# Fitting a minibinder to a Tctex-1 family protein

A glutamine sits amid the greasy side chains of an exposed strand on our target, a Tctex-1 family protein from Parabasalia. A 63-residue minibinder was modelled against this site, and a script tried mutations, each time on the best design so far. All structures and binding effects here are computed estimates that would need confirming at the bench.

Target sequence: MSAPKFETDAVRSITDQSIQSTLNNQVYDHSAVNKWSSEILEMTLRTLCERFPAYKFVSQCLILQKAGGGLHVSSSCYWDSNSDGMVTVRWENESMHCIVSIYGLAVQ

Starting binder: MIKLKIGDVDKEFETLEEAMKFIMEYAIDYARKNKDEGLKIFKGELESDEPGYELSIEVIIPN

Backbone model:
Amino acid sequence: MSAPKFETDAVRSITDQSIQSTLNNQVYDHSAVNKWSSEILEMTLRTLCERFPAYKFVSQCLILQKAGGGLHVSSSCYWDSNSDGMVTVRWENESMHCIVSIYGLAVQ
Amino acid sequence: MIKLKIGDVDKEFETLEEAMKFIMEYAIDYARKNKDEGLKIFKGELESDEPGYELSIEVIIPN
């Protein structure tokens, strides 16, 4: 029996599809941000848990309005064990940034 | 200045990157300590001193 492998590219693709499904063609709207972030995370985590049952996933979603000042966010992958993994997906359109972080904890 | 309020945590950070790192480490630590727990939703708010930034965050830890 082999240890589970964190499928980084699959996690990234699933996350990106969830962001696009929710935010594509939207313009930043403060009253909608909580609904959007919840929808993105629920869609993403449902898919991840179905595809990768050997993992428990932790995620966060930030949606930020673009302003005249610059935004600098750097991210790095962090591995706490051989089987754990983390990805950060950054998405943007003309009015907003969306940053989703997914960490997978191997539970089996 | 970034102000974070999530769960019972109330903290300030100099940068958004520091806040994001803290949030993920908080949630990961919780998940490791509560491996048998099912879905856990942490909802929080980030507030920035700079005008034009509106931040919202939701952390979900499914089973």
């Amino acid at each position: 029996m082999s240890a589970p492998k964190f499928e980084t590219d699959a996690v990234r693709s699933i996350t990106d599809q969830s962001i696009q499904s929710t935010l594509n063609n939207q313009v930043y709207d403060h009253s909608a941000v909580n609904k959007w972030s919840s929808e993105i995370l629920e869609m993403t985590l449902r898919t991840l848990c179905e595809r990768f049952p050997a993992y428990k996933f932790v995620s966060q979603c930030l949606i930020l309005q673009k302003a005249g000042g610059g935004l600098h966010v750097s991210s790095s992958c962090y591995w706490d064990s051989n089987s754990d993994g983390m990805v950060t997906v950054r998405w943007e359109n003309e009015s907003m940034h969306c940053i989703v972080s997914i960490y997978g904890l191997a539970v089996q | 200045m970034i102000k974070l309020k999530i769960g019972d945590v109330d903290k300030e950070f100099e940068t958004l990157e520091e806040a994001m790192k803290f949030i993920m480490e908080y949630a990961i630590d919780y998940a490791r300590k509560n491996k048998d727990e099912g879905l856990k939703i942490f909802k929080g708010e980030l507030e920035s001193d700079e005008p034009g930034y509106e931040l919202s965050i939701e952390v979900i830890i499914p089973n």

The binder's first helix laid M20, I23 and M24 against that glutamine, Q60, and its neighbors. The binder's fourth strand ran alongside the target strand, pointing E58, I60 and P62 at a target helix bearing L41, E42, L45 and C49.

## 1. P62M

Modeling suggested that P62M gave the binder a large gain in affinity. Methionine kept proline's contacts with target L45 and C49 and added a backbone hydrogen bond to F57. Proline has no amide hydrogen to donate, so replacing it probably let the strands pair further. The mutation was carried forward.

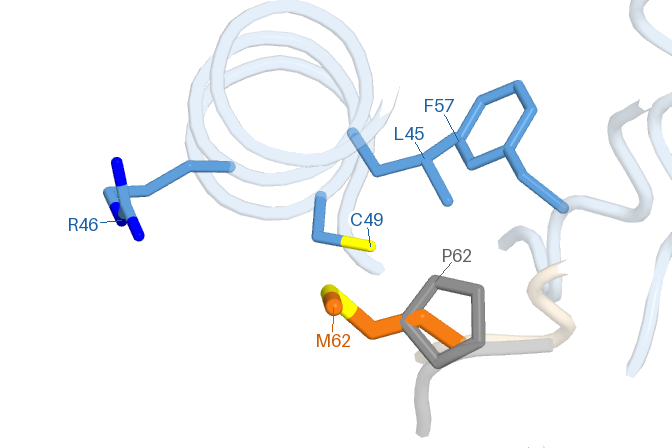
P62M beside target L45, R46, C49 and F57, with the old side chain gray, the new one orange and the target's residues blue. Only one of the repeated predictions is pictured each time, with dashes for its possible hydrogen bonds; the text follows the consensus of the predictions, so the two can differ.

## 2. R32W+N63D

With R32W+N63D, the binder was expected to bind about as strongly. Tryptophan gave up salt bridges to target D80 and D84 and a hydrogen bond to Y103, while the aspartate gained a salt bridge to target K56. These changes may have cancelled out, and neither was kept.

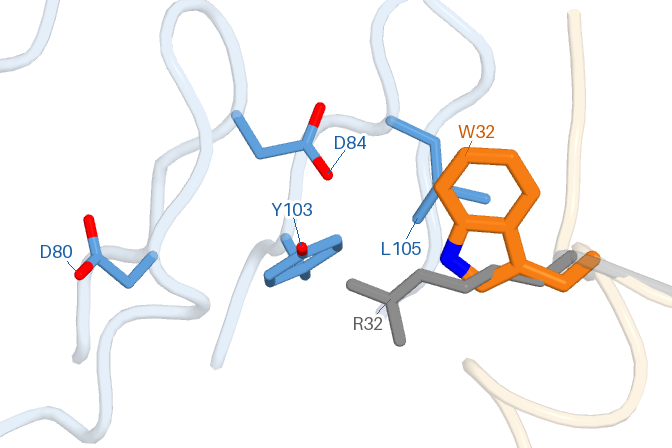
R32W with target D80, D84, Y103 and L105.

## 3. L16I+V59D

Predicted binding deteriorated sharply after L16I+V59D. The isoleucine settled against target L64, while position 59 stayed in only faint contact. Aspartate suits strands poorly and is costly to shield from water, so it may have unsettled the binder's pairing strand.

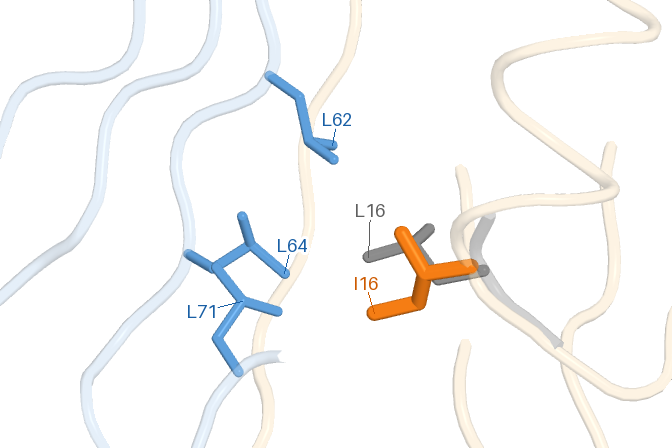
L16I near target L62, L64 and L71.

## 4. I23V+M24D

Checked in silico, I23V+M24D looked like a major downgrade. Valine still touched target Q60. Aspartate bonded to Q60 and reached Y103, but abandoned methionine's contacts with target V58, M86 and S101. A short, charged group probably filled this largely nonpolar patch badly.

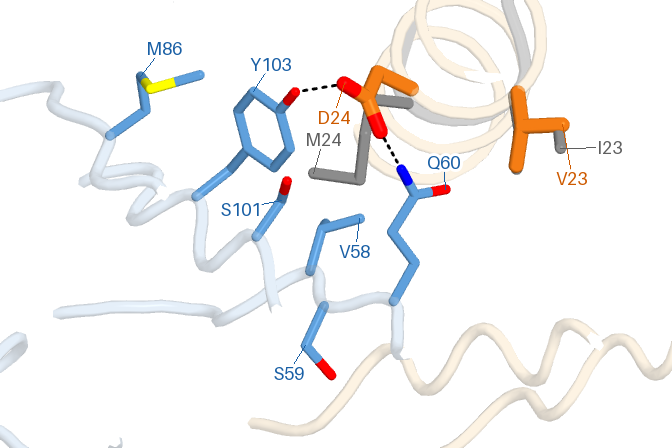
I23V+M24D with target V58, Q60, M86, S101 and Y103.

## 5. L16I+E54R

Against the best design so far, L16I+E54R tied on predicted affinity and was set aside. Both positions only grazed the target, before and after. Since L16I was tolerated here, V59D became the likelier culprit in design 3.

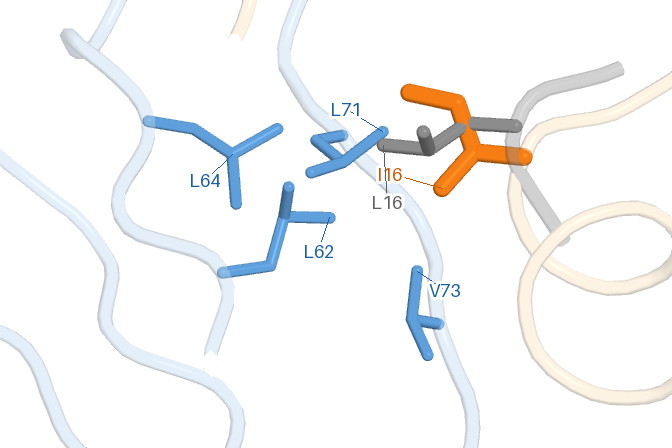
L16I beside target L62, L64, L71 and V73.

## 6. L16A+I57Q

Modeling suggested that, upon L16A+I57Q, the binder lost affinity. Glutamine kept the contact with target L62 and added a hydrogen bond to Q60, so the contacts offered no clear explanation. Both mutations reduced nonpolar surface near L62, which may have cost more.

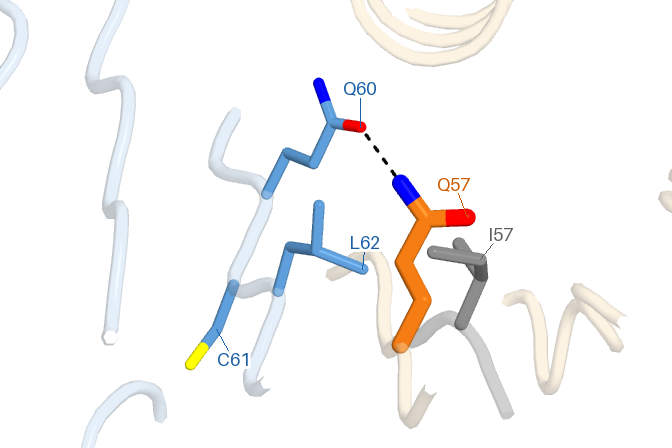
I57Q with target Q60, C61 and L62.

## 7. A27V

With A27V, the binder was predicted to bind less strongly. Valine pressed against target V58, which alanine had only brushed, and binder I60 lost a backbone hydrogen bond to target S59. The extra bulk may have nudged the strands apart.

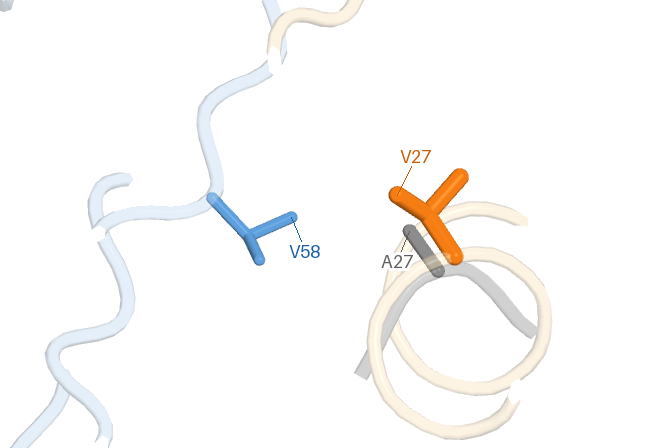
A27V next to target V58.

## 8. M24K+I60Y

After M24K+I60Y, computed binding fell steeply. Tyrosine added a contact with target E42 but lost one hydrogen bond to S59. Lysine left target V58, Q60, M86 and S101 for Y103. As in design 4, a charge at binder position 24 was a plausible cause.

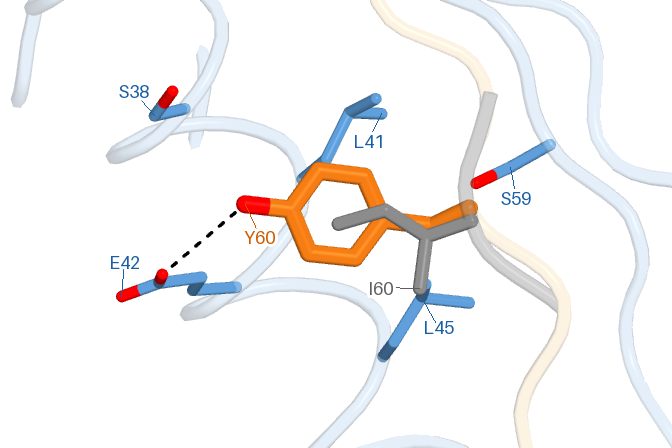
I60Y with target S38, L41, E42, L45 and S59.

## 9. E37Y

In silico, E37Y looked like a downgrade. The glutamate's backbone had hydrogen-bonded to target K56, whereas tyrosine found no lasting contact. Binder N34 and K35 lost their bonds to K56 too, suggesting that the whole loop had shifted.

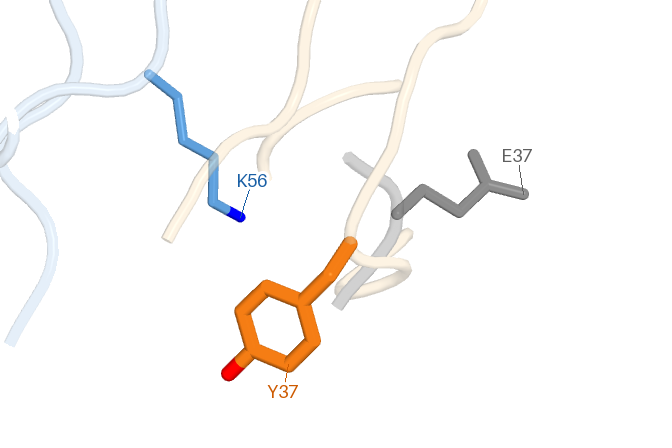
E37Y near target K56.

## 10. E58L+I60Y

E58L+I60Y beat the best design so far on predicted affinity, and both mutations were kept. Leucine gave up a hydrogen bond to target S38 but lay against S37, S38 and L41, removing a negative charge near E42. Tyrosine hydrogen-bonded to that same target glutamate. Reduced repulsion, the new bond or both could have helped.

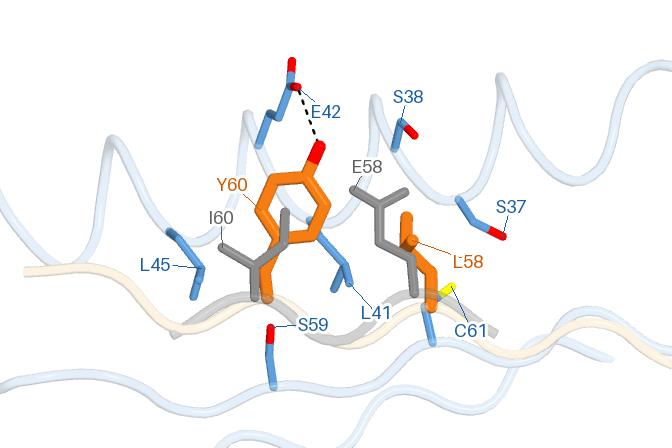
E58L+I60Y with target S37, S38, L41, E42 and L45.

## 11. I23F+Y60D

For I23F+Y60D, modeling pointed to a large loss of affinity. Phenylalanine lost isoleucine's light touch on target Q60. Aspartate dropped the hydrogen bond to target E42 and put an acid back in its neighborhood, where repulsion was likely.

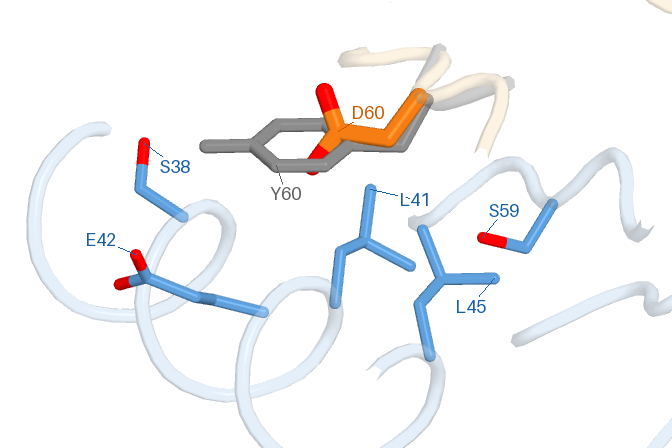
Y60D beside target S38, L41, E42, L45 and S59.

## 12. M62N

With M62N, the binder was expected to bind far less strongly. Asparagine kept the backbone bond to target F57 and the contact with C49, but no longer reached L45. Strand pairing alone was apparently not enough without a nonpolar side chain to cover that leucine.

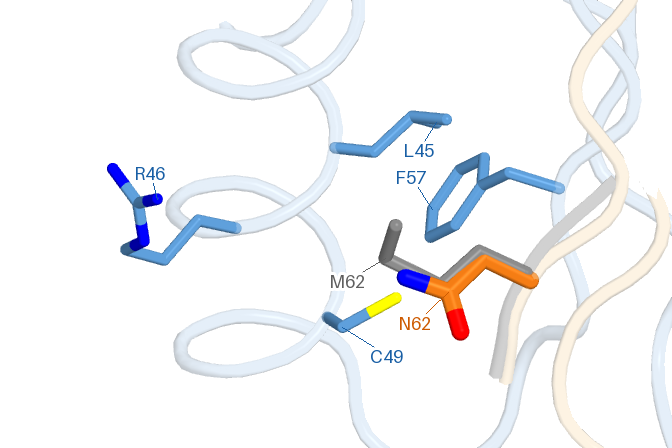
M62N with target L45, R46, C49 and F57.

## 13. L55A+S56E

After L55A+S56E, predicted binding improved, and the pair was carried forward. The local contacts did not explain it: alanine drew back from target L62 and L64, and glutamate only skimmed the surface. Elsewhere, binder M20 and I23 gained packing against target Q60, as did binder Y53 against L64, so the interface may have resettled.

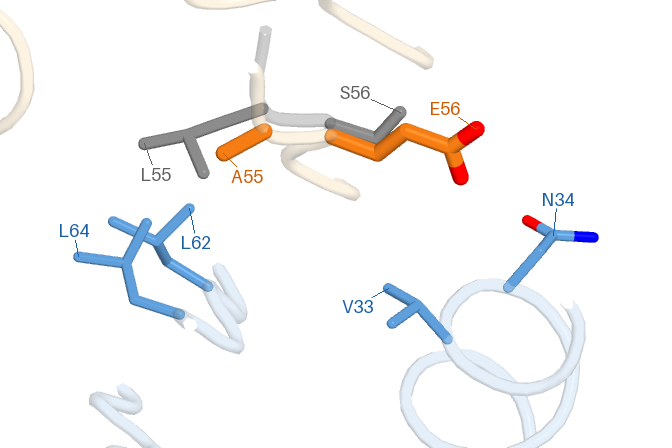
L55A+S56E near target V33, N34, L62 and L64.

## 14. E25L+K35R

Checked computationally, E25L+K35R looked like a wash and was not kept. Leucine picked up a contact with target Y78. Arginine preserved the hydrogen bond to target K56, which came from the backbone and so was available to either residue.

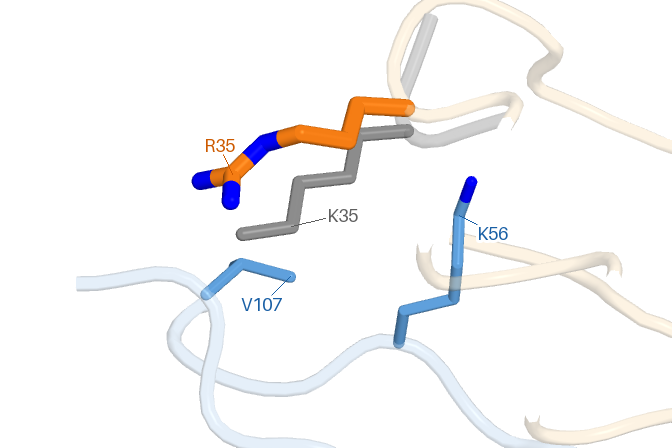
K35R with target K56 and V107.

## 15. A27E+I28A

Against the best design so far, A27E+I28A lost heavily on modelled affinity. Alanine no longer reached target V58, glutamate brought a charge close to it, and binder R32 lost its salt bridge to target D84. Both mutations plausibly made a poorer match for the nonpolar valine.

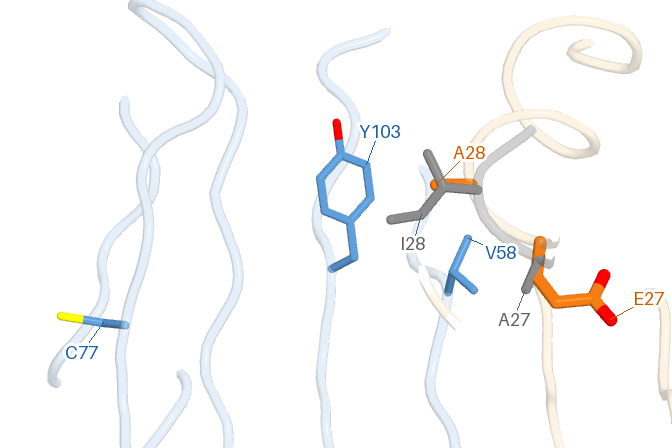
A27E+I28A beside target V58, C77 and Y103.

## 16. E56D

Modeling suggested that, upon E56D, the binder retained its affinity. Both acids made only glancing contact around target N34, so side-chain length seemed to matter little. The binder kept E56.

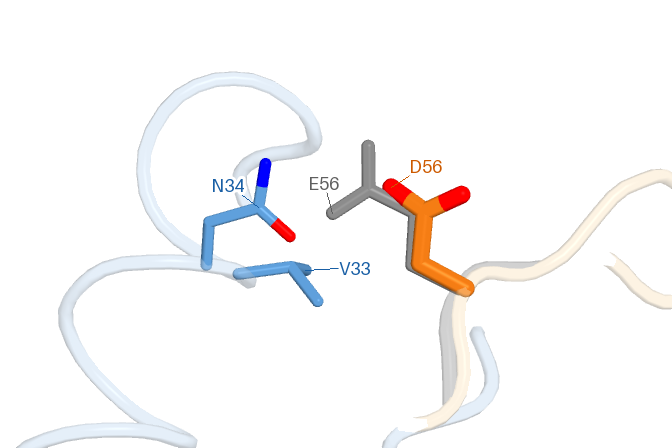
E56D near target V33 and N34.

## 17. E17D+E56M

With E17D+E56M, the binder was predicted to bind about as strongly. Aspartate still hydrogen-bonded to target S74, now through that residue's backbone, and methionine rested on target V33 and N34. The added contact brought no evident benefit, and the pair was dropped.

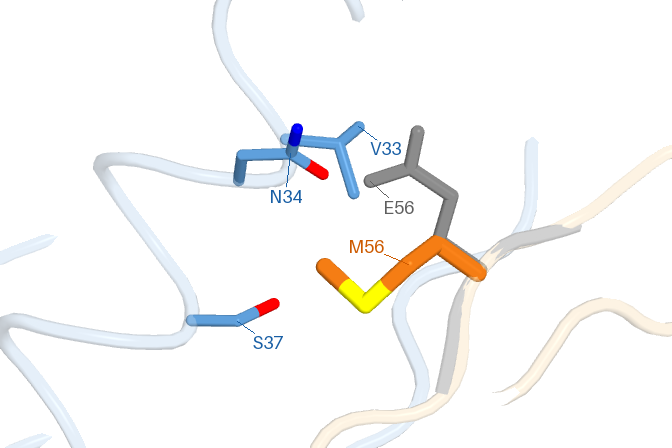
E56M with target V33, N34 and S37.

## 18. K43R

After K43R, computed binding remained comparable. Lysine had brushed target N34, and arginine brushed S38 as well, a small change that preserved the charge at the rim. The lysine stayed.

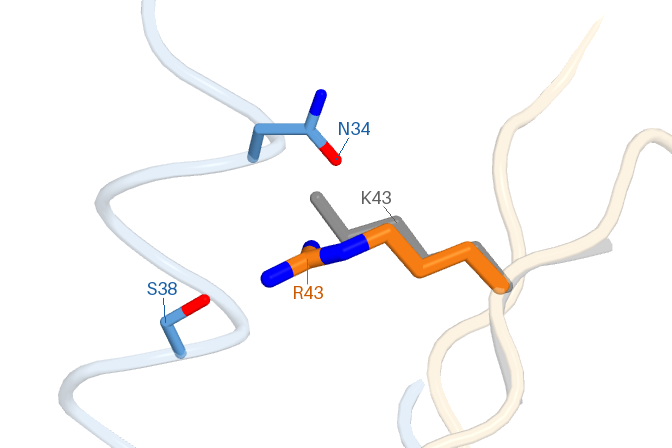
K43R near target N34 and S38.

## 19. K21L+M62V

In silico, K21L+M62V looked like a step down. Position 21 had no stable contact either way, and valine kept methionine's partners, target L45, C49 and F57. The shorter side chain may have fit less snugly, but the contacts did not settle which mutation was responsible.

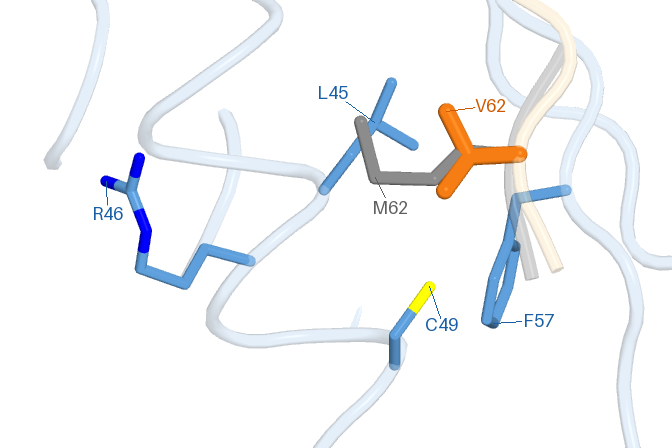
M62V with target L45, R46, C49 and F57.

## The best design

Design 13 was the best overall, carrying L55A+S56E+E58L+I60Y+P62M. It was predicted to bind far better than the starting binder, and its interface was modelled with confidence.

Final binder: MIKLKIGDVDKEFETLEEAMKFIMEYAIDYARKNKDEGLKIFKGELESDEPGYEAEILVYIMN

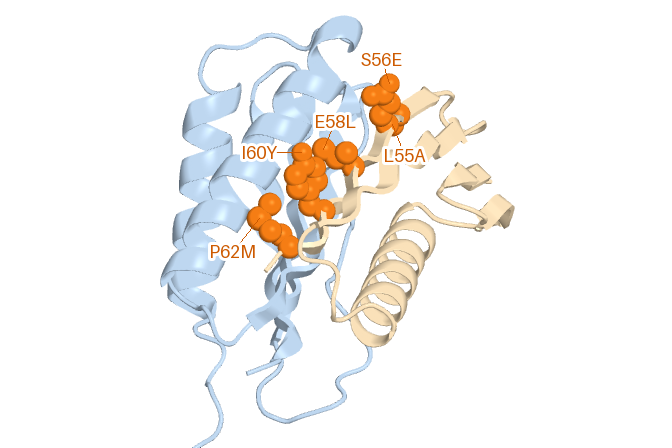
The final complex, with the target pale blue, the binder pale orange and side chains that differ from the start as orange spheres.

## What this target wants

The predictions favor a binder strand whose positions 58, 60 and 62 pair with the backbone of target C61, S59 and F57 while their side chains cover the adjacent helix. The clearest preference is at 62, where methionine offers both a backbone donor and a long nonpolar side chain. Leucine at 58 and tyrosine at 60 were favored as a pair, covering target L41 and giving E42 a hydrogen-bond partner.

On the binder's helix, the models favor nonpolar M20, M24 and I28 over the sheet around target V58, Q60 and L62, with a small alanine at 27. They also favor keeping the loop around binder E37 with its backbone turned toward target K56. Binder positions 43 and 56 appear forgiving.

The changes to avoid are proline or asparagine at 62, added bulk at 27 and tyrosine at 37. Charges at 24 and aspartate at 59 or 60 also look unfavorable, though each was tried only alongside another mutation.